Biochemist: The target is the bacterial ribonuclease VapC: MYLVDSSVLLEGLLLQERADEVKQFLLRAPAGSLHLSDFSLHSIGLILTRAKLHDVFVQFVEDTVVRGFLRVLSLPAEALPQAVKHQLQHALDFDDAYQYALAELYGLTIVSFDADFDRTPKGRKQPYEALQQLT

The starting binder is a nanobody, numbered sequentially along its chain: QVQLVESGGGLVQAGGSLRLSCAASGFTSSMTVTHWYRQAPGKEREWVAAITSGGGLTHYADSVKGRFTISRDNAKNTVYLQMNSLKPEDTAVYYCNVLEIDTKKPPEDYWGQGTQVTVSA

The two are predicted to dock like this:
């Protein structure tokens, strides 16, 4: 069960250098195993609409919501103090601490290009590392 | 320090071609989207085209589709706008805009100074 952050999703959506690695992971992951946070969804929307890529964002939402390729999760408000605790304990910015708290709450493996998660007990996998574990 | 330098503007007759360049430096993120905008005298600035830093995604305003091509050379950190079949209504100052994407902060954009394109009838 995976929590995929915006660093990985934007790499694919903007067709960056590692987009094929991201696509292979997303295609090979078991059905129902992929998740993203509401923060990541909103951040992707902000970025893509500012980039004049409105159609890319609309298609992403349709694939995520209608087809269920990624399930959107939110951290309950009562768990936000735990996100602050993670922020202080692991020297994460708040966005990373929110993702970490969500991943701990739901028992998810973080899939990210952000090395800051390497400071945490849960750590992260990059897409190619998560792919290797699927074999 | 972020710097964007447009070049390649000039005077051309209708039906002619020009290639604009936007040379970029000083970004800390490898993930960017580069836009061309234009502004004719007395008009609002309008979006023209976009390309991602990976080069794999391009988008165009309807008014330029089929006539303009956006491209990039990552070795030179330069984005180009090839403008073909130019019309008098393409006359404008053309601006390069780069949206710098960092997933840990709000995206920031940067503007060049602009280059004049004049298309005579």
């Amino acid at each position: 069960m995976y929590l995929v952050d915006s660093s990985v999703l934007l790499e694919g959506l903007l067709l960056q250098e590692r987009a094929d690695e991201v696509k292979q992971f997303l295609l090979r992951a078991p059905a129902g195993s992929l998740h993203l946070s509401d923060f990541s969804l909103h951040s992707i929307g902000l970025i893509l609409t500012r980039a004049k890529l409105h159609d890319v964002f609309v298609q992403f939402v349709e694939d995520t919501v209608v087809r269920g390729f990624l399930r959107v999760l939110s951290l309950p408000a009562e768990a936000l103090p735990q996100a602050v605790k993670h922020q202080l304990q692991h020297a994460l910015d708040f966005d990373d601490a929110y993702q970490y708290a969500l991943a701990e709450l739901y028992g998810l493996t973080i899939v990210s290009f952000d090395a800051d998660f390497d400071r945490t007990p849960k750590g992260r996998k990059q897409p190619y590392e998560a792919l290797q574990q699927l074999t | 320090q972020v710097q964007l330098v447009e070049s390649g503007g000039g005077l051309v007759q209708a039906g002619g071609s020009l290639r604009l360049s936007c040379a970029a430096s000083g970004f800390t993120s490898s993930m960017t989207v580069t836009h061309w905008y234009r502004q004719a005298p007395g008009k609002e600035r309008e979006w023209v085209a976009a390309i991602t830093s990976g080069g794999g995604l391009t988008h165009y305003a309807d008014s330029v589709k089929g006539r303009f091509t956006i491209s990039r050379d990552n070795a030179k950190n330069t984005v180009y706008l090839q403008m073909n079949s130019l019309k008098p209504e393409d006359t404008a100052v053309y601006y390069c805009n780069v949206l710098e994407i960092d997933t840990k902060k709000p995206p920031e954009d940067y503007w060049g100074q602009g280059t004049q394109v004049t298309v005579s009838a």

Where does it sit?

Structural biologist: Every structure and effect here is predicted, and none is measured. The nanobody covers a largely helical surface with nonpolar target residues such as Leu10, Leu14, Leu15, Ile47, Ala51 and Leu53. Charges contribute too: in the binder's CDR3, Asp109 pairs with target Arg50, and Lys104 reaches target Asp93, Asp96, Asp114 and Asp116.

Biochemist: What does the first trial, L57E in CDR2, do?

Structural biologist: Binder Leu57 rests against target Leu15 and Leu53. The swap is expected to hurt, so the starting design remains the current lead. Glutamate keeps only Leu15, and binder His59 loses its hydrogen bond to target Asp55. A charge probably suits this leucine patch poorly.

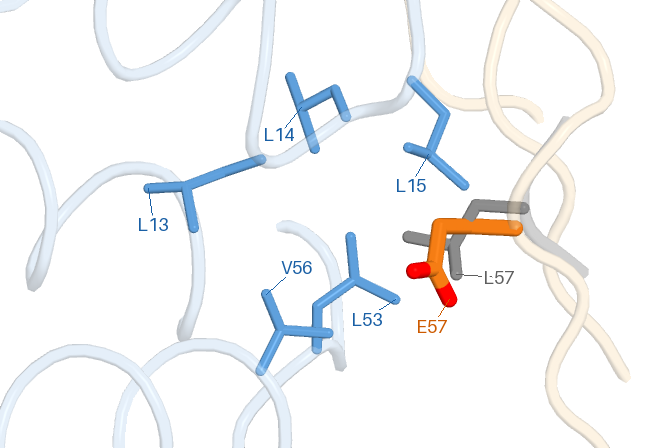
L57E near target Leu15 and Leu53, with the old side chain gray, the new one orange and target residues blue. In every panel, a dashed line is a polar contact in that particular model; the discussion ignores those that don't recur across predictions.

Biochemist: And L99H, in CDR3?

Structural biologist: Binder Leu99 lies against target Arg50 and Ala51. The variant is a poorer predicted binder. Histidine touches both, but hydrogen bonds disappear elsewhere, including one from the binder's Pro107 backbone to Arg50. A polar ring may unsettle its neighbors.

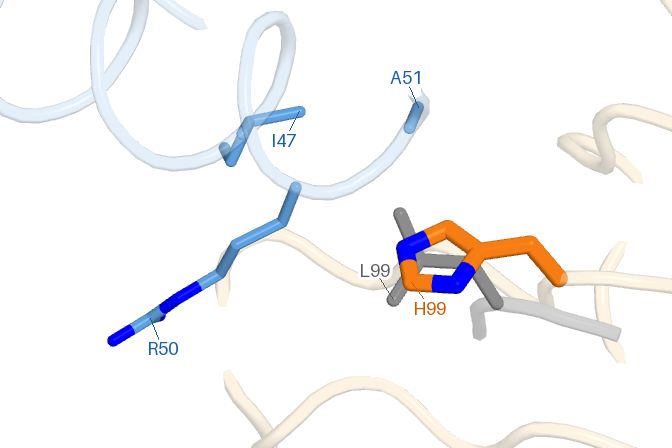
L99H beside target Ile47, Arg50 and Ala51.

Biochemist: What about H59R, in CDR2?

Structural biologist: Binder His59 touches target Leu53 and hydrogen-bonds to Asp55. The calculation favors this swap, and it joins the current lead. Arginine keeps both neighbors and forms a salt bridge with Asp55. That charge pairing plausibly outweighs a lost hydrogen bond between the binder's Gly54 backbone and target Gln16.

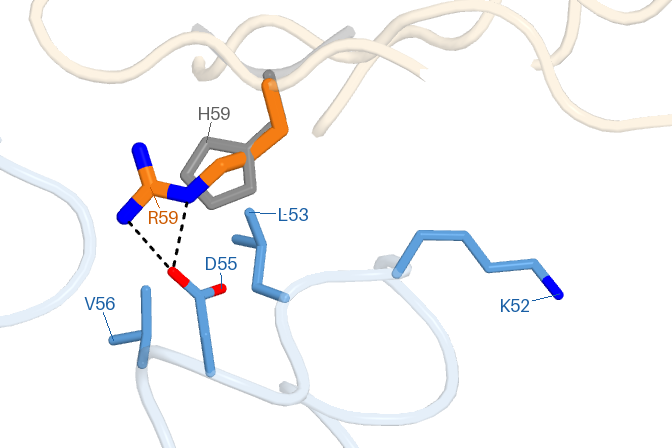
H59R beside target Leu53 and Asp55.

Biochemist: With Arg59 in place, how does V33G fare?

Structural biologist: Val33, in the binder's CDR1, contacts target Ala51. The glycine variant is predicted to bind far more weakly. It has no reliable placement on the target, so its contacts cannot be read. Removing the side chain may leave a cavity or loosen the loop.

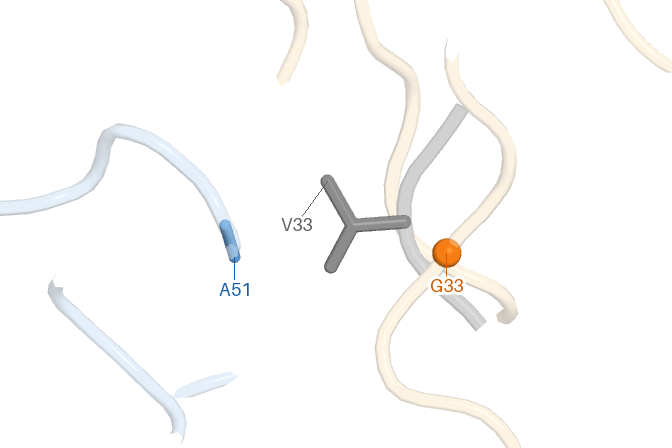
V33G with target Ala51.

Biochemist: What does L57E do on this background?

Structural biologist: Binder Leu57 now touches target Leu15, Leu53 and Val56. The swap is strongly disfavored by the calculation. Glutamate retains only Leu15, and binder Arg59 loses its packing against target Asp55. The likely cost is again trading nonpolar contact for a charge that prefers water.

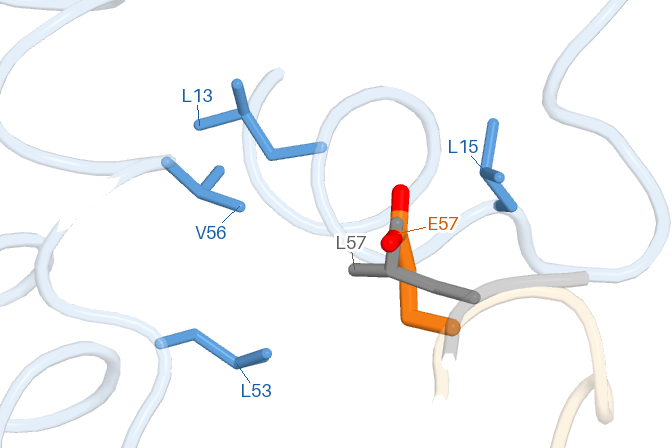
L57E among target Leu15, Leu53 and Val56.

Biochemist: How about M31R, in CDR1?

Structural biologist: Binder Met31 nestles against target Leu10, Leu14 and Gln16. Predicted binding is about the same, and the current lead keeps methionine. Arginine holds both leucines, hydrogen-bonds to the target's Ser7 backbone and forms a salt bridge with Glu11. The cost of stripping water from these polar groups may cancel the gain.

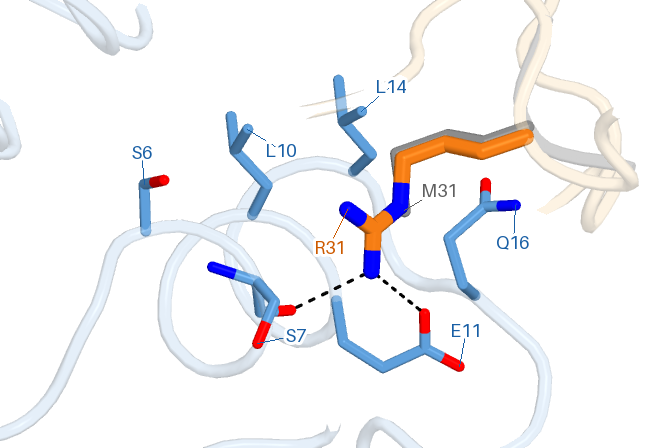
M31R near target Ser7, Leu10, Glu11 and Leu14.

Biochemist: And G56S, in CDR2?

Structural biologist: Binder Gly56 only grazes target Leu15. The calculation is essentially indifferent, so glycine stays. Serine makes the same glancing contact, probably too peripheral to matter.

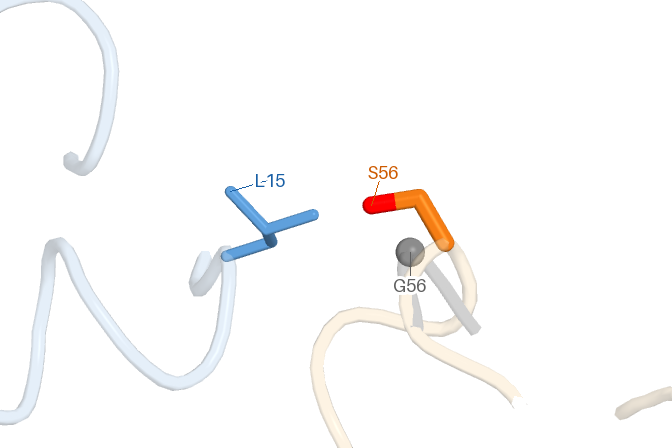
G56S beside target Leu15.

Biochemist: What about G56P at the same spot?

Structural biologist: Starting again from glycine's faint touch on target Leu15, predicted binding hardly changes, and the swap is not kept. Proline sits more fully against Leu15, and binder Lys104 gains packing with target Asp114, but binder Arg59 loses packing with target Leu53 and Asp55. These shifts may offset each other.

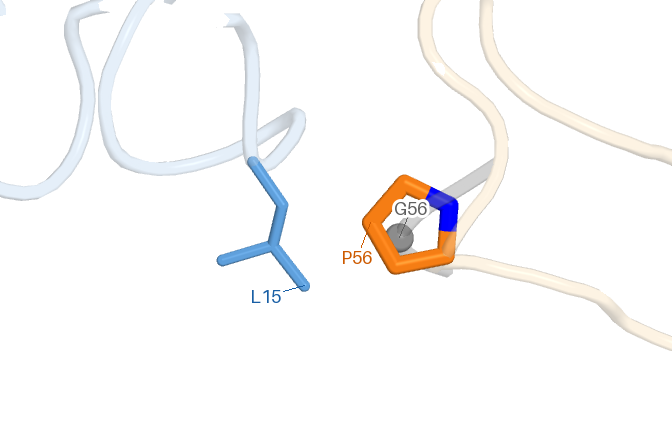
G56P beside target Leu15.

Biochemist: Back in CDR3, what happens with L99E?

Structural biologist: Binder Leu99 contacts target Arg50 and Ala51. This variant is expected to bind more weakly. Glutamate touches Arg50 without forming a salt bridge and leaves Ala51. Binder His35 and Pro107 also lose their hydrogen bonds to those residues. Together with the histidine result, this suggests the position prefers a nonpolar side chain, even beside an arginine.

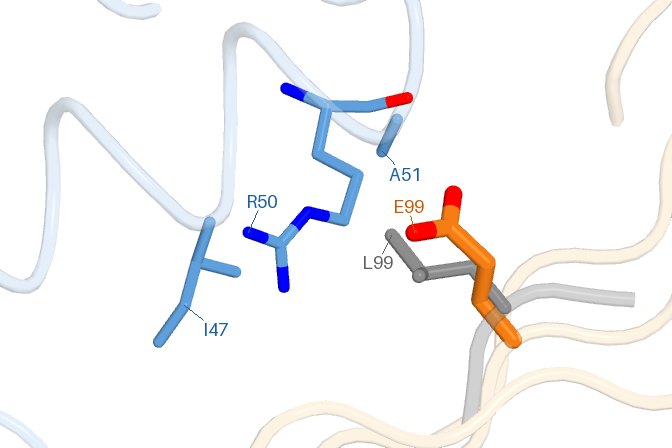
L99E near target Ile47, Arg50 and Ala51.

Biochemist: And I101Y, further along that loop?

Structural biologist: Binder Ile101 leans on target Ile47. Tyrosine makes a much poorer predicted binder. It keeps Ile47, reaches target Leu10 and Leu14, and hydrogen-bonds to Gln16, but binder Met31 loses both leucines. The large ring appears to win its contacts by displacing a neighbor.

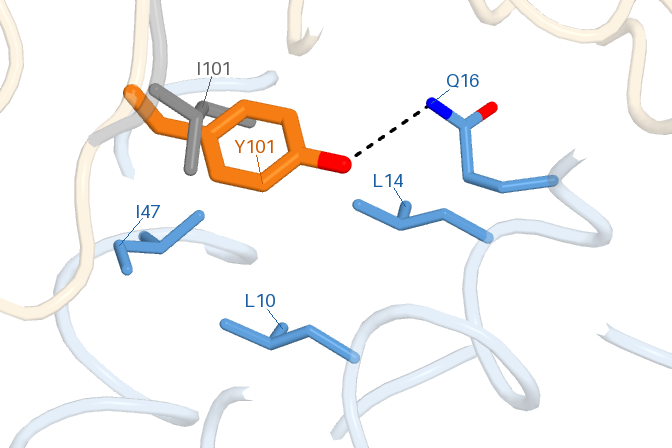
I101Y among target Leu10, Leu14, Gln16 and Ile47.

Biochemist: How does L57P turn out?

Structural biologist: Binder Leu57 covers target Leu15, Leu53 and Val56. The calculation disfavors proline. It keeps the leucines and exchanges Val56 for target Leu14. Being nonpolar seems insufficient here, perhaps because proline has less reach and constrains the backbone.

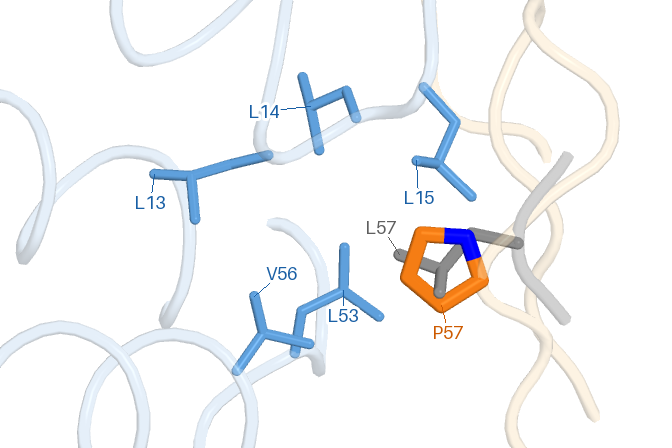
L57P near target Leu14, Leu15, Leu53 and Val56.

Biochemist: What about P107L, in CDR3?

Structural biologist: In the current lead, binder Pro107 touches target Arg50 and hydrogen-bonds to it through the backbone. The variant is predicted to bind more tightly, so Leu107 is carried forward with Arg59. Leucine lacks that hydrogen bond but contacts target Ile47 as well as Arg50, while binder Lys104 gains packing with target Asp114. A longer nonpolar side chain probably covers this helix better.

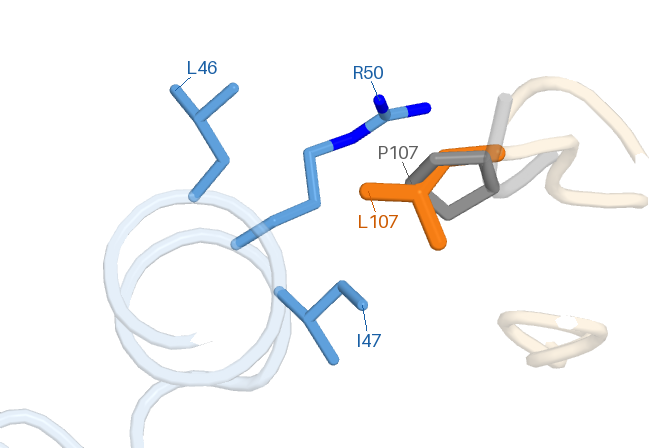
P107L beside target Leu46, Ile47 and Arg50.

Biochemist: With Leu107 present, what does V33G do?

Structural biologist: Binder Val33 still meets target Ala51. The swap is again expected to hurt badly, and again no trustworthy binding arrangement emerges. The repeat suggests that valine supports the interface more than its modest contact implies.

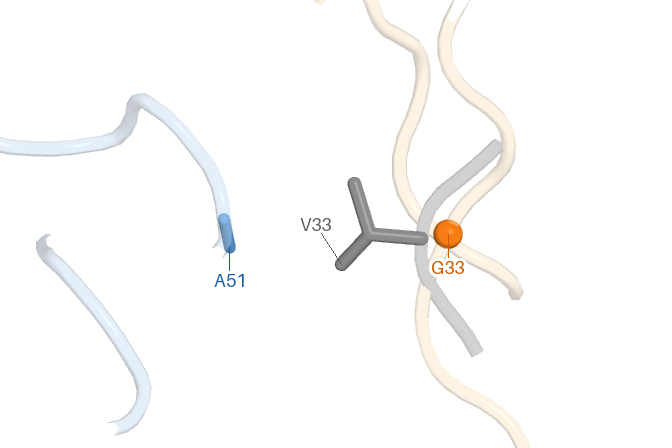
V33G laid onto the earlier design's pose, with target Ala51.

Biochemist: And I101V?

Structural biologist: Binder Ile101 sits against target Ile47. Valine gives a poorer predicted binder. It still reaches Ile47, and binder Leu107 gains target Leu46, but the binder's Ser53 backbone loses a hydrogen bond to target Gln16. With tyrosine also disfavored, isoleucine may be about the size this space accommodates.

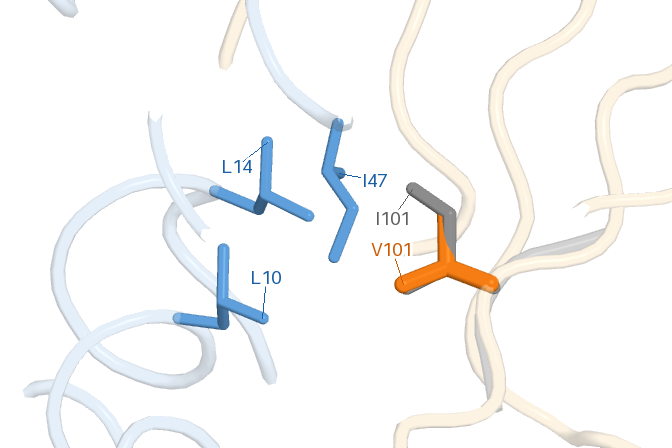
I101V near target Leu10, Leu14 and Ile47.

Biochemist: What happens with M31F?

Structural biologist: Binder Met31 contacts target Leu10, Leu14 and Gln16. The variant is predicted to bind much more weakly. Phenylalanine touches the same residues, and the binder's Ser53 backbone loses its bond to Gln16, which hardly explains so large an effect. Since arginine is tolerated, a flexible chain may fit where a rigid ring does not.

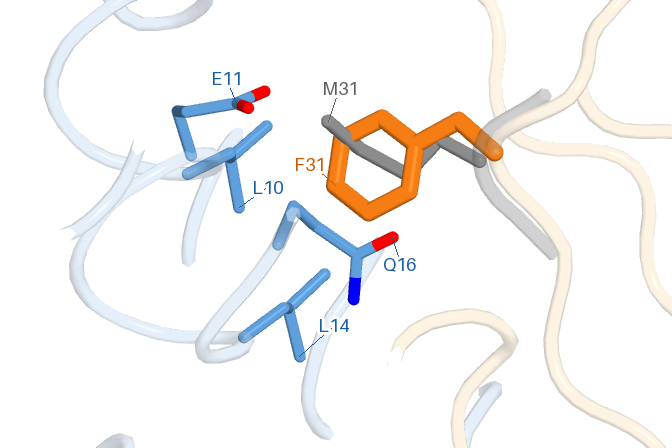
M31F among target Leu10, Glu11, Leu14 and Gln16.

Biochemist: How about L107V?

Structural biologist: Binder Leu107 lies across target Ile47 and Arg50. This swap is disfavored by the calculation, so leucine stays. Valine touches both and restores the backbone hydrogen bond to Arg50. Proline has that bond too, so leucine's reach seems to be worth more.

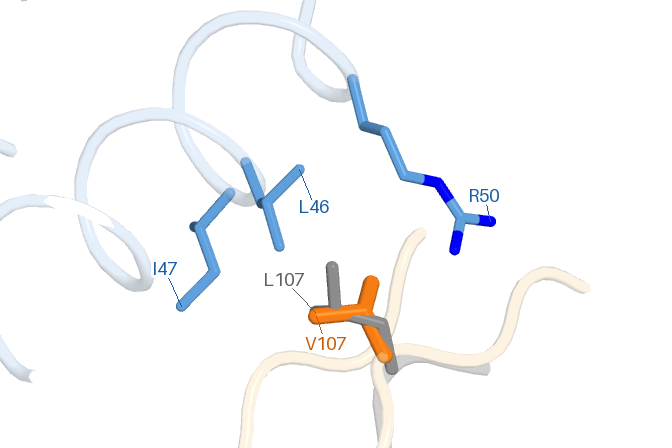
L107V beside target Leu46, Ile47 and Arg50.

Biochemist: And T52V, in CDR2?

Structural biologist: Binder Thr52 touches target Leu14, though its initial hydrogen bond to that residue's backbone is absent in the current lead. Valine makes a better predicted binder and is kept. It also touches Leu14, so the contacts do not explain the gain. Replacing a hydroxyl with a methyl of similar size plausibly suits the nonpolar neighbor.

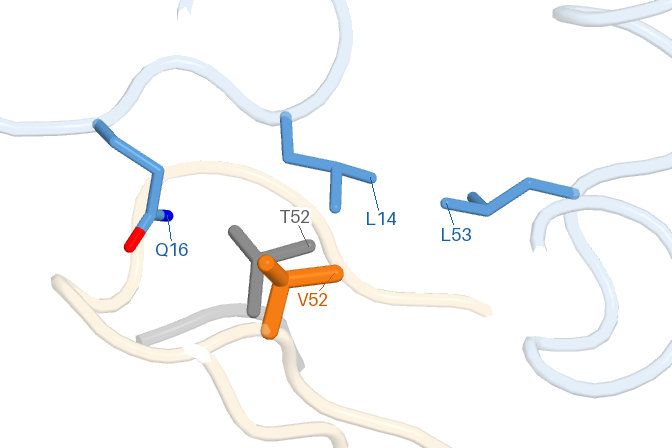
T52V near target Leu14, Gln16 and Leu53.

Biochemist: Which design comes out best overall?

Structural biologist: The one carrying T52V, H59R and P107L. It is a far better predicted binder than the start, with a confidently modelled interface. Its sequence is: QVQLVESGGGLVQAGGSLRLSCAASGFTSSMTVTHWYRQAPGKEREWVAAIVSGGGLTRYADSVKGRFTISRDNAKNTVYLQMNSLKPEDTAVYYCNVLEIDTKKPLEDYWGQGTQVTVSA

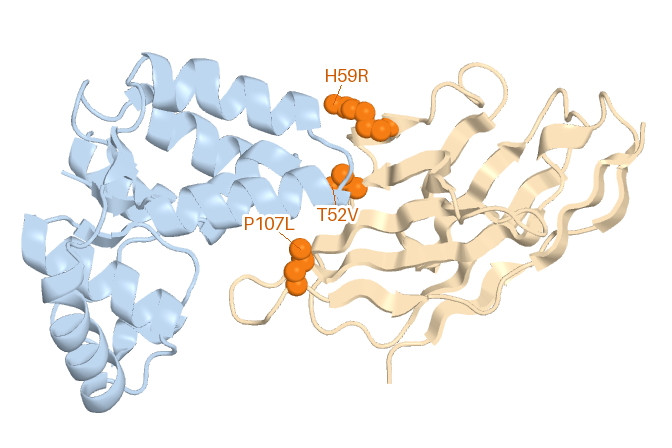
The whole final complex, with the target pale blue, the binder pale orange and the side chains changed by T52V, H59R and P107L as orange spheres.

Biochemist: So what does this target want from a binder?

Structural biologist: The predictions favor well-fitted aliphatic side chains over its nonpolar surface. Binder Met31, Val52 and Leu57 cover the patch formed by target Leu10, Leu14 and Leu15. Binder Val33, Leu99, Ile101 and Leu107 cover the helix bearing target Leu46, Ile47, Arg50 and Ala51.

They also favor arginine at binder position 59, opposite target Asp55. Binder Lys104 at the target's aspartate cluster and binder Asp109 at target Arg50 form salt bridges in both the starting and final models, although no trial tests them. Binder position 56 tolerates serine or proline without predicted benefit.

On the binder, the calculation argues against glycine at 33, glutamate or proline at 57, glutamate or histidine at 99, the aromatic rings tried at 31 and 101, and shortening 101 or 107 to valine. An added hydrogen bond does not by itself improve predicted binding here; the side chain also seems to need the size and flexibility to fit beside its neighbors.